# Mutating a minibinder against a Pontibacter DUF4251 protein

The target is a DUF4251 domain-containing protein from Pontibacter.

Target sequence: MKSLLLVCFFFASSLLSHAQLHESKAIYLEALNQYTLQSDSLYAGNRNHESKTIYLELPGDLDGLPDSLNGYRIVILTQENIKQVYRANNNRLIHTKLFPLRVETGRIIISFIPYSGVRKWNGNLDLSLGDGVQVHFQYDCQSESFQYERVVSWGI

Starting minibinder: QDLYKGFRKYIVWFERLDKDPENPGFTLAVYFKENDTPEEIRETADRLARYYNKKLGVTLKAHVL

Co-folded model of the target and the binder:
Amino acid sequence: MKSLLLVCFFFASSLLSHAQLHESKAIYLEALNQYTLQSDSLYAGNRNHESKTIYLELPGDLDGLPDSLNGYRIVILTQENIKQVYRANNNRLIHTKLFPLRVETGRIIISFIPYSGVRKWNGNLDLSLGDGVQVHFQYDCQSESFQYERVVSWGI
Amino acid sequence: QDLYKGFRKYIVWFERLDKDPENPGFTLAVYFKENDTPEEIRETADRLARYYNKKLGVTLKAHVL
């Protein structure tokens, strides 16, 4: 059902053959879902994270993530648009990187790191680390699948 | 940034066994701890295939490259 048409048509509704490639990134979509669901709580009172917009740099050539989720607008930063996006934000924005998944003690961990990003006059980006969020998935023997477990944060 | 200190990058190829030439499968970069055994790596790759099989409604076989 979902792999044939509907899941990928959230908003990667462009091409049928690409639906299969987009869905190959399903675990990242599930991680983003949890990240956005919990962001209001994680960053409550943090003025740097008051915007309901996430500027997101994807790992490698990952594709198929939506442009809105759980009340957040998601702006994917690409080589093509990044200069224009920074300029529209006074050359300063929270530049969030989504990192390739890793395995640690039977868990899958997907990290989101929201850097304080500054685009300098020479066009270089200066990304300053401040905090990070990990989405943890644990293998559940009953369902025989990885399941969302929790979000772990640091530096917030 | 030290997210991957003590980790090694692997490419896991998920071969689609239901033989659709338009959808032959996909690869995923997966970082495993340097001390993970080959058996632990294969087990996790197989569990990832089961995750994707359930999410996508397909049949995939994992190959650690």

Every structure and binding outcome here is computed rather than measured.

## Y4->W and Y51->H

Is binding impaired by the binder mutations Y4->W and Y51->H?

Prediction: Yes, severely, compared with the template (the best design so far). The template's loop residue Y4 packs against target F99 and R102 and hydrogen-bonds to the P100 backbone. Its helix residue Y51 rests on target I27 and F146 and hydrogen-bonds to E30. The variant has no reliable pose, and either mutation could be responsible.

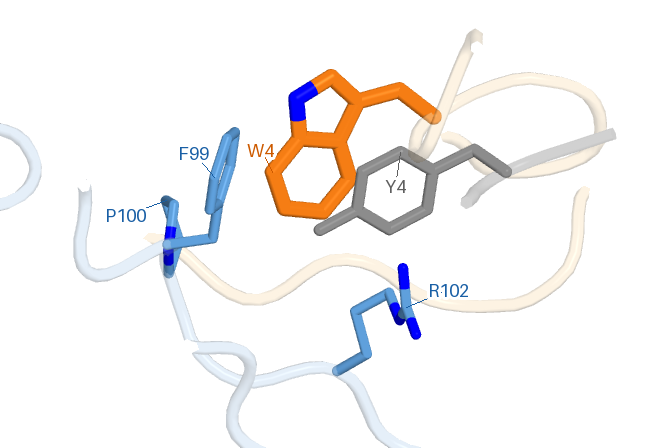
Y4->W beside target F99, P100 and R102, with the old side chain gray, the new one orange and target residues blue. Throughout, dashed lines are the polar contacts of just the one model drawn; only those that persist from model to model count as bonds in the text.

## F26->E and Y31->V

Does combining F26->E and Y31->V leave binding unchanged?

Prediction: No, binding drops sharply. Both sit in the binder's second strand. F26 lies against target S24, while Y31 packs on target P100 and R102 and forms backbone hydrogen bonds with L101 and V103. Removing both rings leaves no convincing pose, and this variant cannot separate their effects.

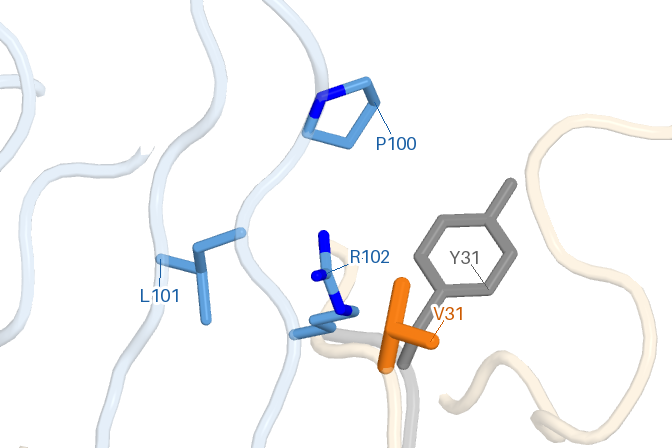
Y31->V, laid onto the template's pose, near target P100, L101 and R102.

## F26->Q and F32->L

Would you keep the F26->Q, F32->L variant or drop it?

Prediction: Drop it; binding suffers badly. Glutamine puts a polar amide where F26 meets target S24, and leucine shrinks the strand side chain that covers target V103. Either could weaken the packing, but no dependable complex emerges to show how.

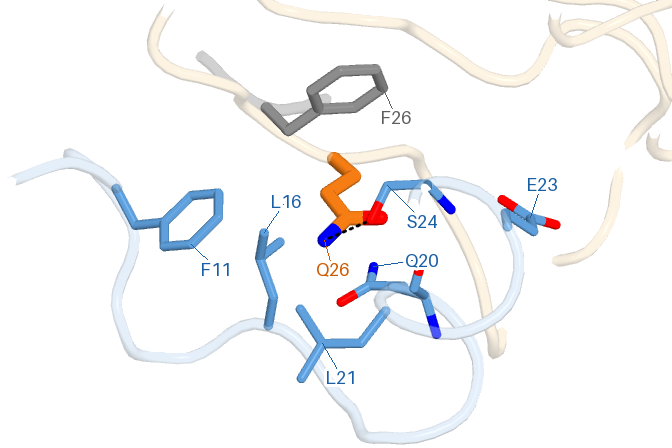
F26->Q near target Q20, E23 and S24.

## Y51->I

Is binding impaired by Y51->I alone?

Prediction: Yes, heavily. The variant cannot be docked with confidence. Isoleucine is hydrophobic, but it lacks both the flat ring that covers target I27 and F146 and the hydroxyl that can reach E30. Hydrophobicity alone seems insufficient at this helix position.

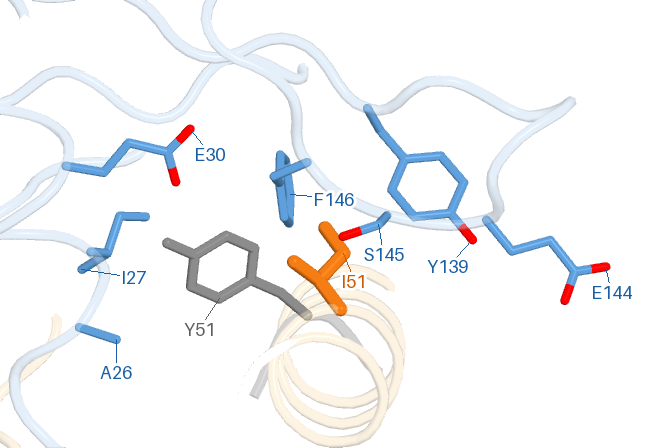
Y51->I, laid onto the template's pose, among target I27, E30 and F146.

## R47->V and V58->Q

Does pairing R47->V with V58->Q leave binding unchanged?

Prediction: No, binding goes down. In the binder's helix, V47 retains arginine's packing on target Y139 and F146 and adds S145. Loop residue 58, which only grazed target Q20, now packs against and hydrogen-bonds to E23. Binder Y52 also gains contact with E23, while binder R50 loses its hydrogen bond to target Y139. These mostly added contacts do not explain the decline.

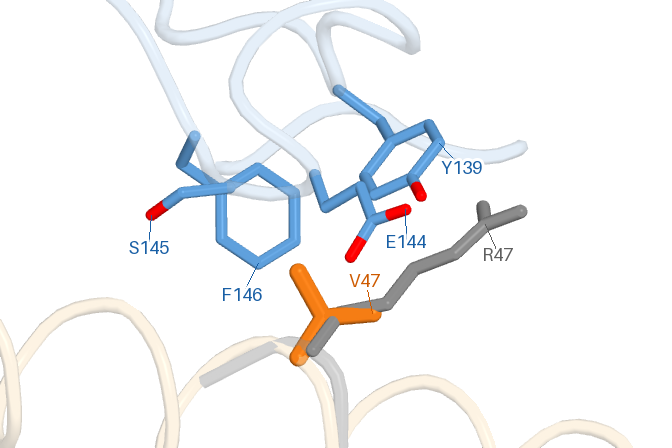
R47->V beside target Y139, S145 and F146.

## V30->T

Would you keep the V30->T variant or drop it?

Prediction: Drop it; binding falls steeply. Strand residue V30 packs against target L101. Threonine has nearly the same shape but trades a methyl for a hydroxyl, and no credible pose remains. A polar group is probably costly to bury against that leucine.

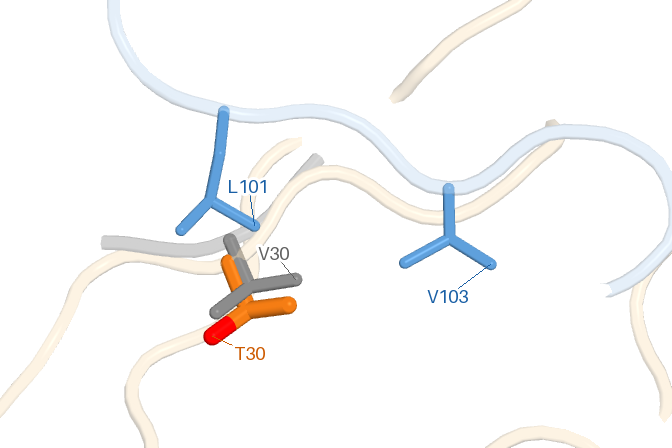
V30->T, laid onto the template's pose, near target L101 and V103.

## Y51->K

Is binding impaired by Y51->K?

Prediction: Yes, greatly, and the pose is again uncertain. Lysine could in principle pair with target E30, but its thin, flexible chain is a poor substitute for a ring over I27 and F146. Together with the isoleucine variant, this suggests that the site favors tyrosine's combination of broad surface and polar tip.

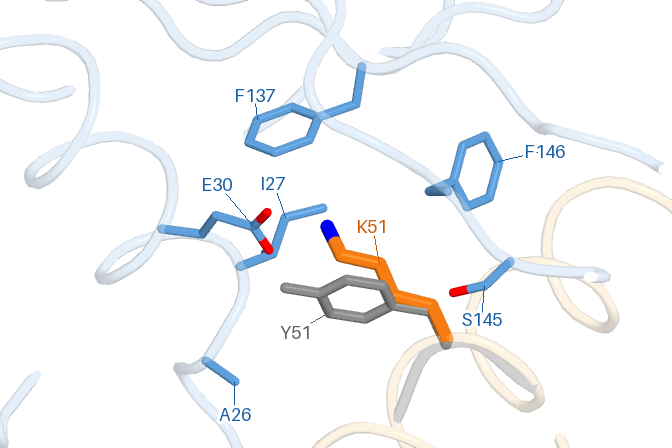
Y51->K, laid onto the template's pose, among target I27, E30 and F146.

## F26->E

Does F26->E by itself leave binding unchanged?

Prediction: No, binding plummets, with no trustworthy pose. Glutamate replaces the ring lying on target S24 with a negative charge close to the acidic target E23, so lost packing and repulsion are both plausible causes. This mutation is enough to account for the earlier double variant's decline, leaving the effect of Y31->V unknown.

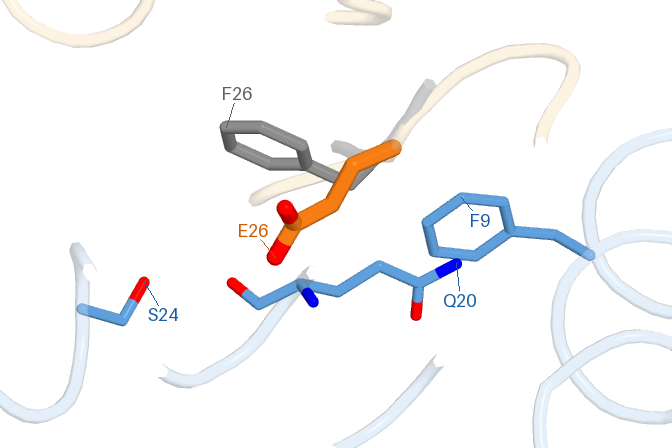
F26->E near target F9, Q20 and S24.

## Y31->E and Y52->H

Would you keep the Y31->E, Y52->H variant or drop it?

Prediction: Drop it; binding is far weaker. Glutamate might attract target R102, but it gives up the Y31 ring that packs there and on P100. Histidine is shorter than helix residue Y52, which contacts target S24, A26 and I27 and hydrogen-bonds to the S24 backbone. The variant has no settled pose, and neither mutation can be singled out.

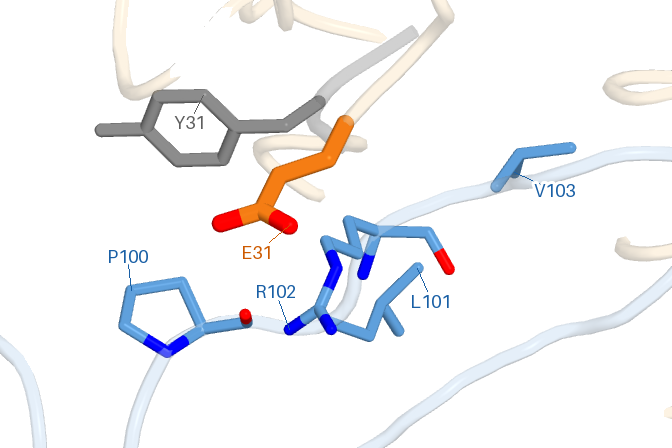
Y31->E, laid onto the template's pose, beside target P100, L101, R102 and V103.

## K54->Y

Is binding impaired by K54->Y?

Prediction: Yes, it is impaired. From the binder's helix, K54 hydrogen-bonds to the backbone of target S143 and lies along E144 and S145. Tyrosine merely brushes S145. This polar, acidic patch appears to suit a flexible, positive side chain better than a rigid ring.

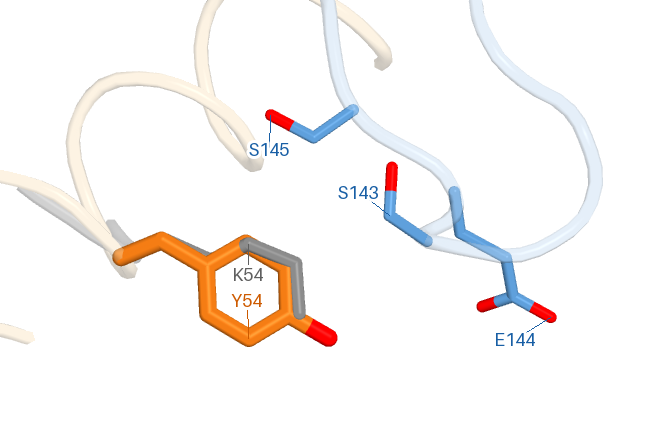
K54->Y beside target S143, E144 and S145.

## R50->I

Does R50->I leave binding unchanged?

Prediction: No, binding goes up. Helix residue R50 hydrogen-bonds to target Y139, whereas isoleucine loses that bond and only skims E144 and S145. The contacts do not explain the gain, though they suggest the bond is dispensable. This variant becomes the template.

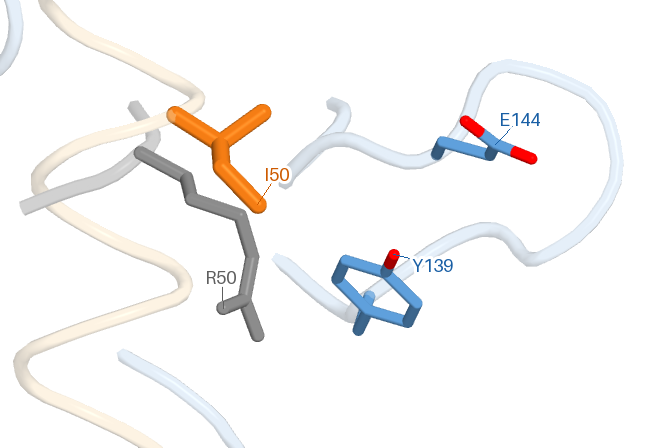
R50->I near target Y139 and E144.

## F26->W and R47->T

Would you keep the F26->W, R47->T variant or drop it?

Prediction: Drop it; binding suffers greatly. W26 retains the template's contacts with target E23 and S24 and extends to Q20. T47, like arginine, packs on target Y139 and F146. However, binder Y52 loses its hydrogen bond to the target S24 backbone. The larger ring may disturb the fit there, but R47->T could also contribute.

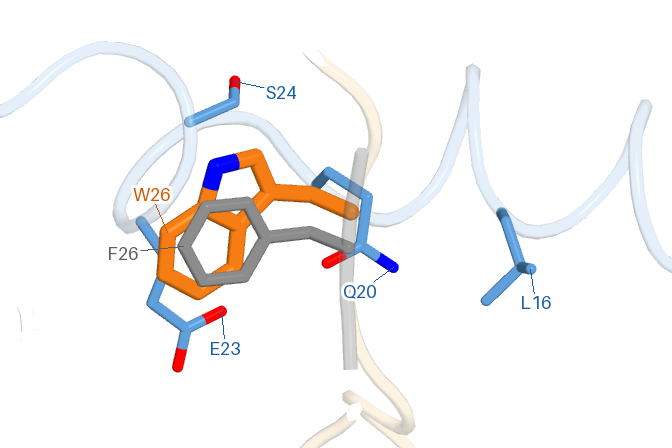
F26->W beside target Q20, E23 and S24.

## L3->I and V30->A

Is binding impaired by L3->I with V30->A?

Prediction: Not at all; it is enhanced. In the binder's opening loop, I3 stays on target F99 but gives up I113. The smaller A30 still packs on target L101 and, unlike threonine, is nonpolar. Elsewhere, binder K54 gains a hydrogen bond to the target E144 backbone, and binder K55 gains contact with target A26. The helix may be seated better, though neither mutation can take sole credit. Both join R50->I in the template.

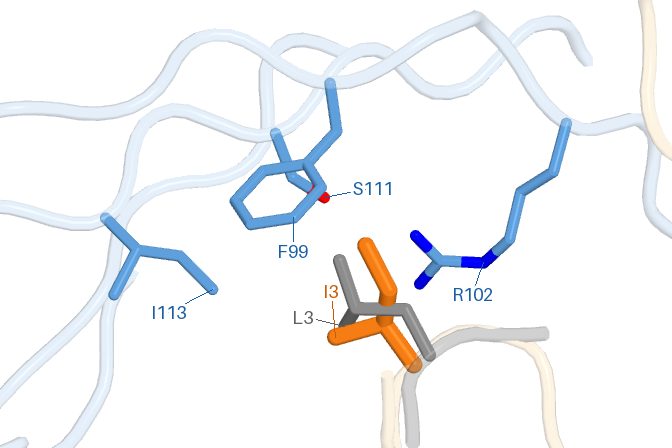
L3->I near target F99, S111 and I113.

## F32->W

Does F32->W leave binding unchanged?

Prediction: No, binding goes down. Both rings pack on target V103, so the contacts offer no clear reason. Tryptophan's extra bulk finds no new target partner and may be harder to accommodate on this strand.

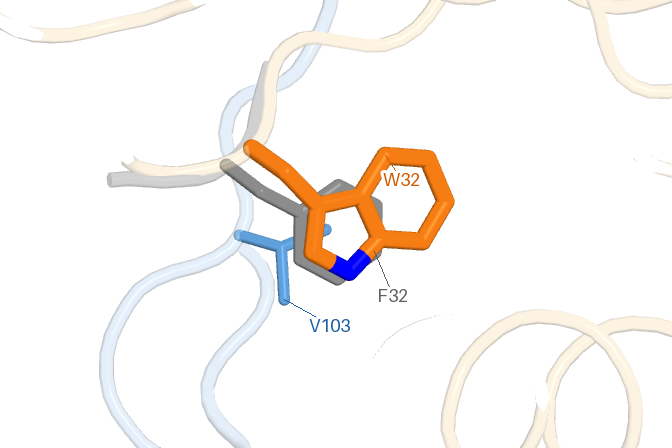
F32->W against target V103.

## Y52->M

Would you keep the Y52->M variant or drop it?

Prediction: Drop it; binding suffers. Methionine makes only faint contact with target E23 and A26, giving up tyrosine's packing on S24, A26 and I27 and its hydrogen bond to the S24 backbone. Binder L28 also loses target L101, and binder L48 loses target I108 and F146. Y52 therefore seems to help position the surrounding hydrophobic interface.

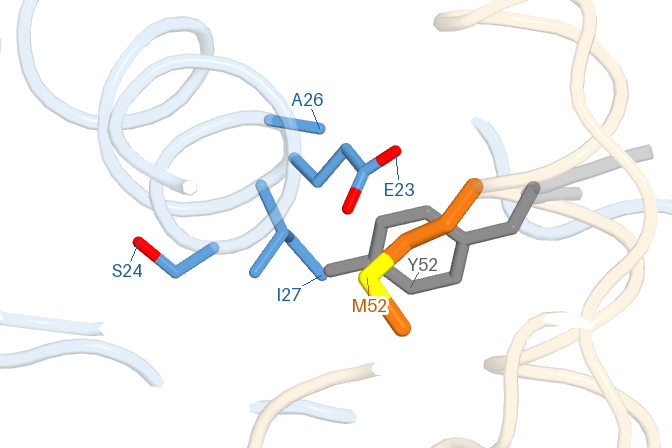
Y52->M beside target E23, S24, A26 and I27.

## T44->Y

Is binding impaired by T44->Y?

Prediction: Yes, it weakens. Helix residue T44 packs on target V103. Tyrosine keeps that contact, reaches target G106 and hydrogen-bonds to its backbone. Yet binder L48 loses target I108, and the contacts recently gained by binder K54 and K55 disappear. The large ring may shift the helix, costing more than it adds.

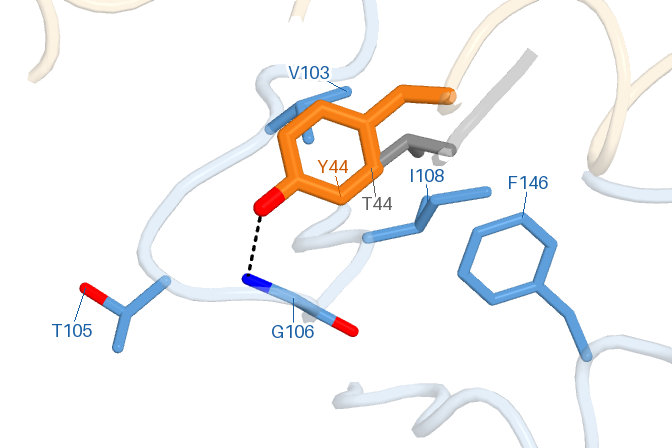
T44->Y near target V103, G106 and I108.

## A30->L and K33->W

Does combining A30->L and K33->W leave binding unchanged?

Prediction: No, binding drops steeply. L30 still packs on target L101. Strand residue K33 scarcely meets target V103 and E104, whereas W33 packs on E104 and forms a backbone hydrogen bond with V103. Binder I3 and D36 gain hydrogen bonds to target R102 and T105, respectively.

Meanwhile, binder L28 loses target L101, binder Y52 loses target I27, and binder Y51 loses a hydrogen bond to the target A26 backbone. The added bulk may favor the strand's end at the expense of central packing, though the two mutations are not separated.

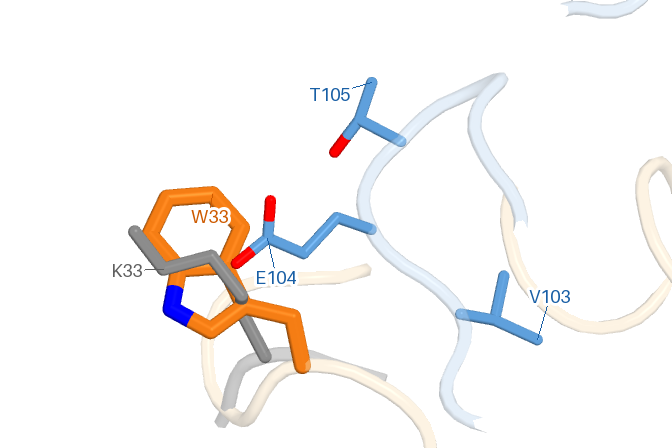
K33->W beside target V103, E104 and T105.

## The final design

The best design carries L3->I, V30->A and R50->I. It has a confidently modelled interface and is predicted to bind far better than the starting minibinder.

Final sequence: QDIYKGFRKYIVWFERLDKDPENPGFTLAAYFKENDTPEEIRETADRLAIYYNKKLGVTLKAHVL

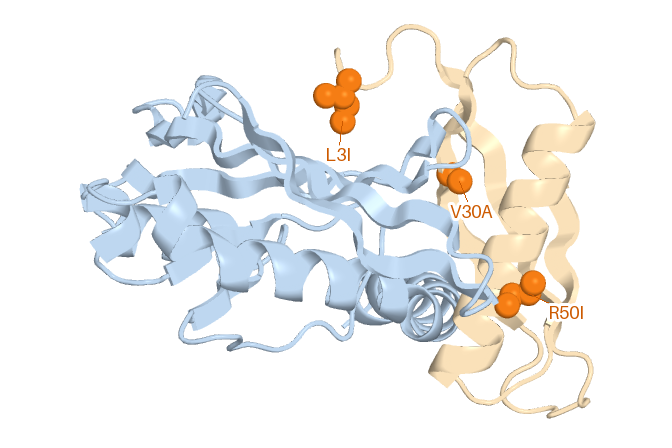
The final complex, with the target pale blue, the binder pale orange and the side chains that differ from the start as orange spheres.

## What this target wants from a binder

The predictions favor a binder strand that pairs with target L101 and V103 through the backbone of Y31, beside a helix bearing two tyrosines. Binder Y51 covers target A26, I27 and F146 and hydrogen-bonds to E30, while binder Y52 anchors against target S24, A26 and I27. Every variant replacing either tyrosine fares worse.

Along the binder's strand, the predictions favor phenylalanine at 26 and 32 and a small nonpolar side chain at 30. On its helix, they favor threonine over tyrosine at 44, lysine at 54 beside target S143 to S145, and isoleucine over arginine at 50. Binder I3 and Y4 cover target F99, and binder R47 lies on target Y139 and F146, though none is tested alone. Binder L48, on target I108 and F146, and binder K55, in a salt bridge with target E30, are never mutated.

The predictions argue against a negative charge at binder position 26, a hydroxyl at 30, nonaromatic side chains at 51 or 52, and larger rings at 32, 44 or 54. An extra contact is no guarantee of better modelled binding, especially when packing elsewhere loosens.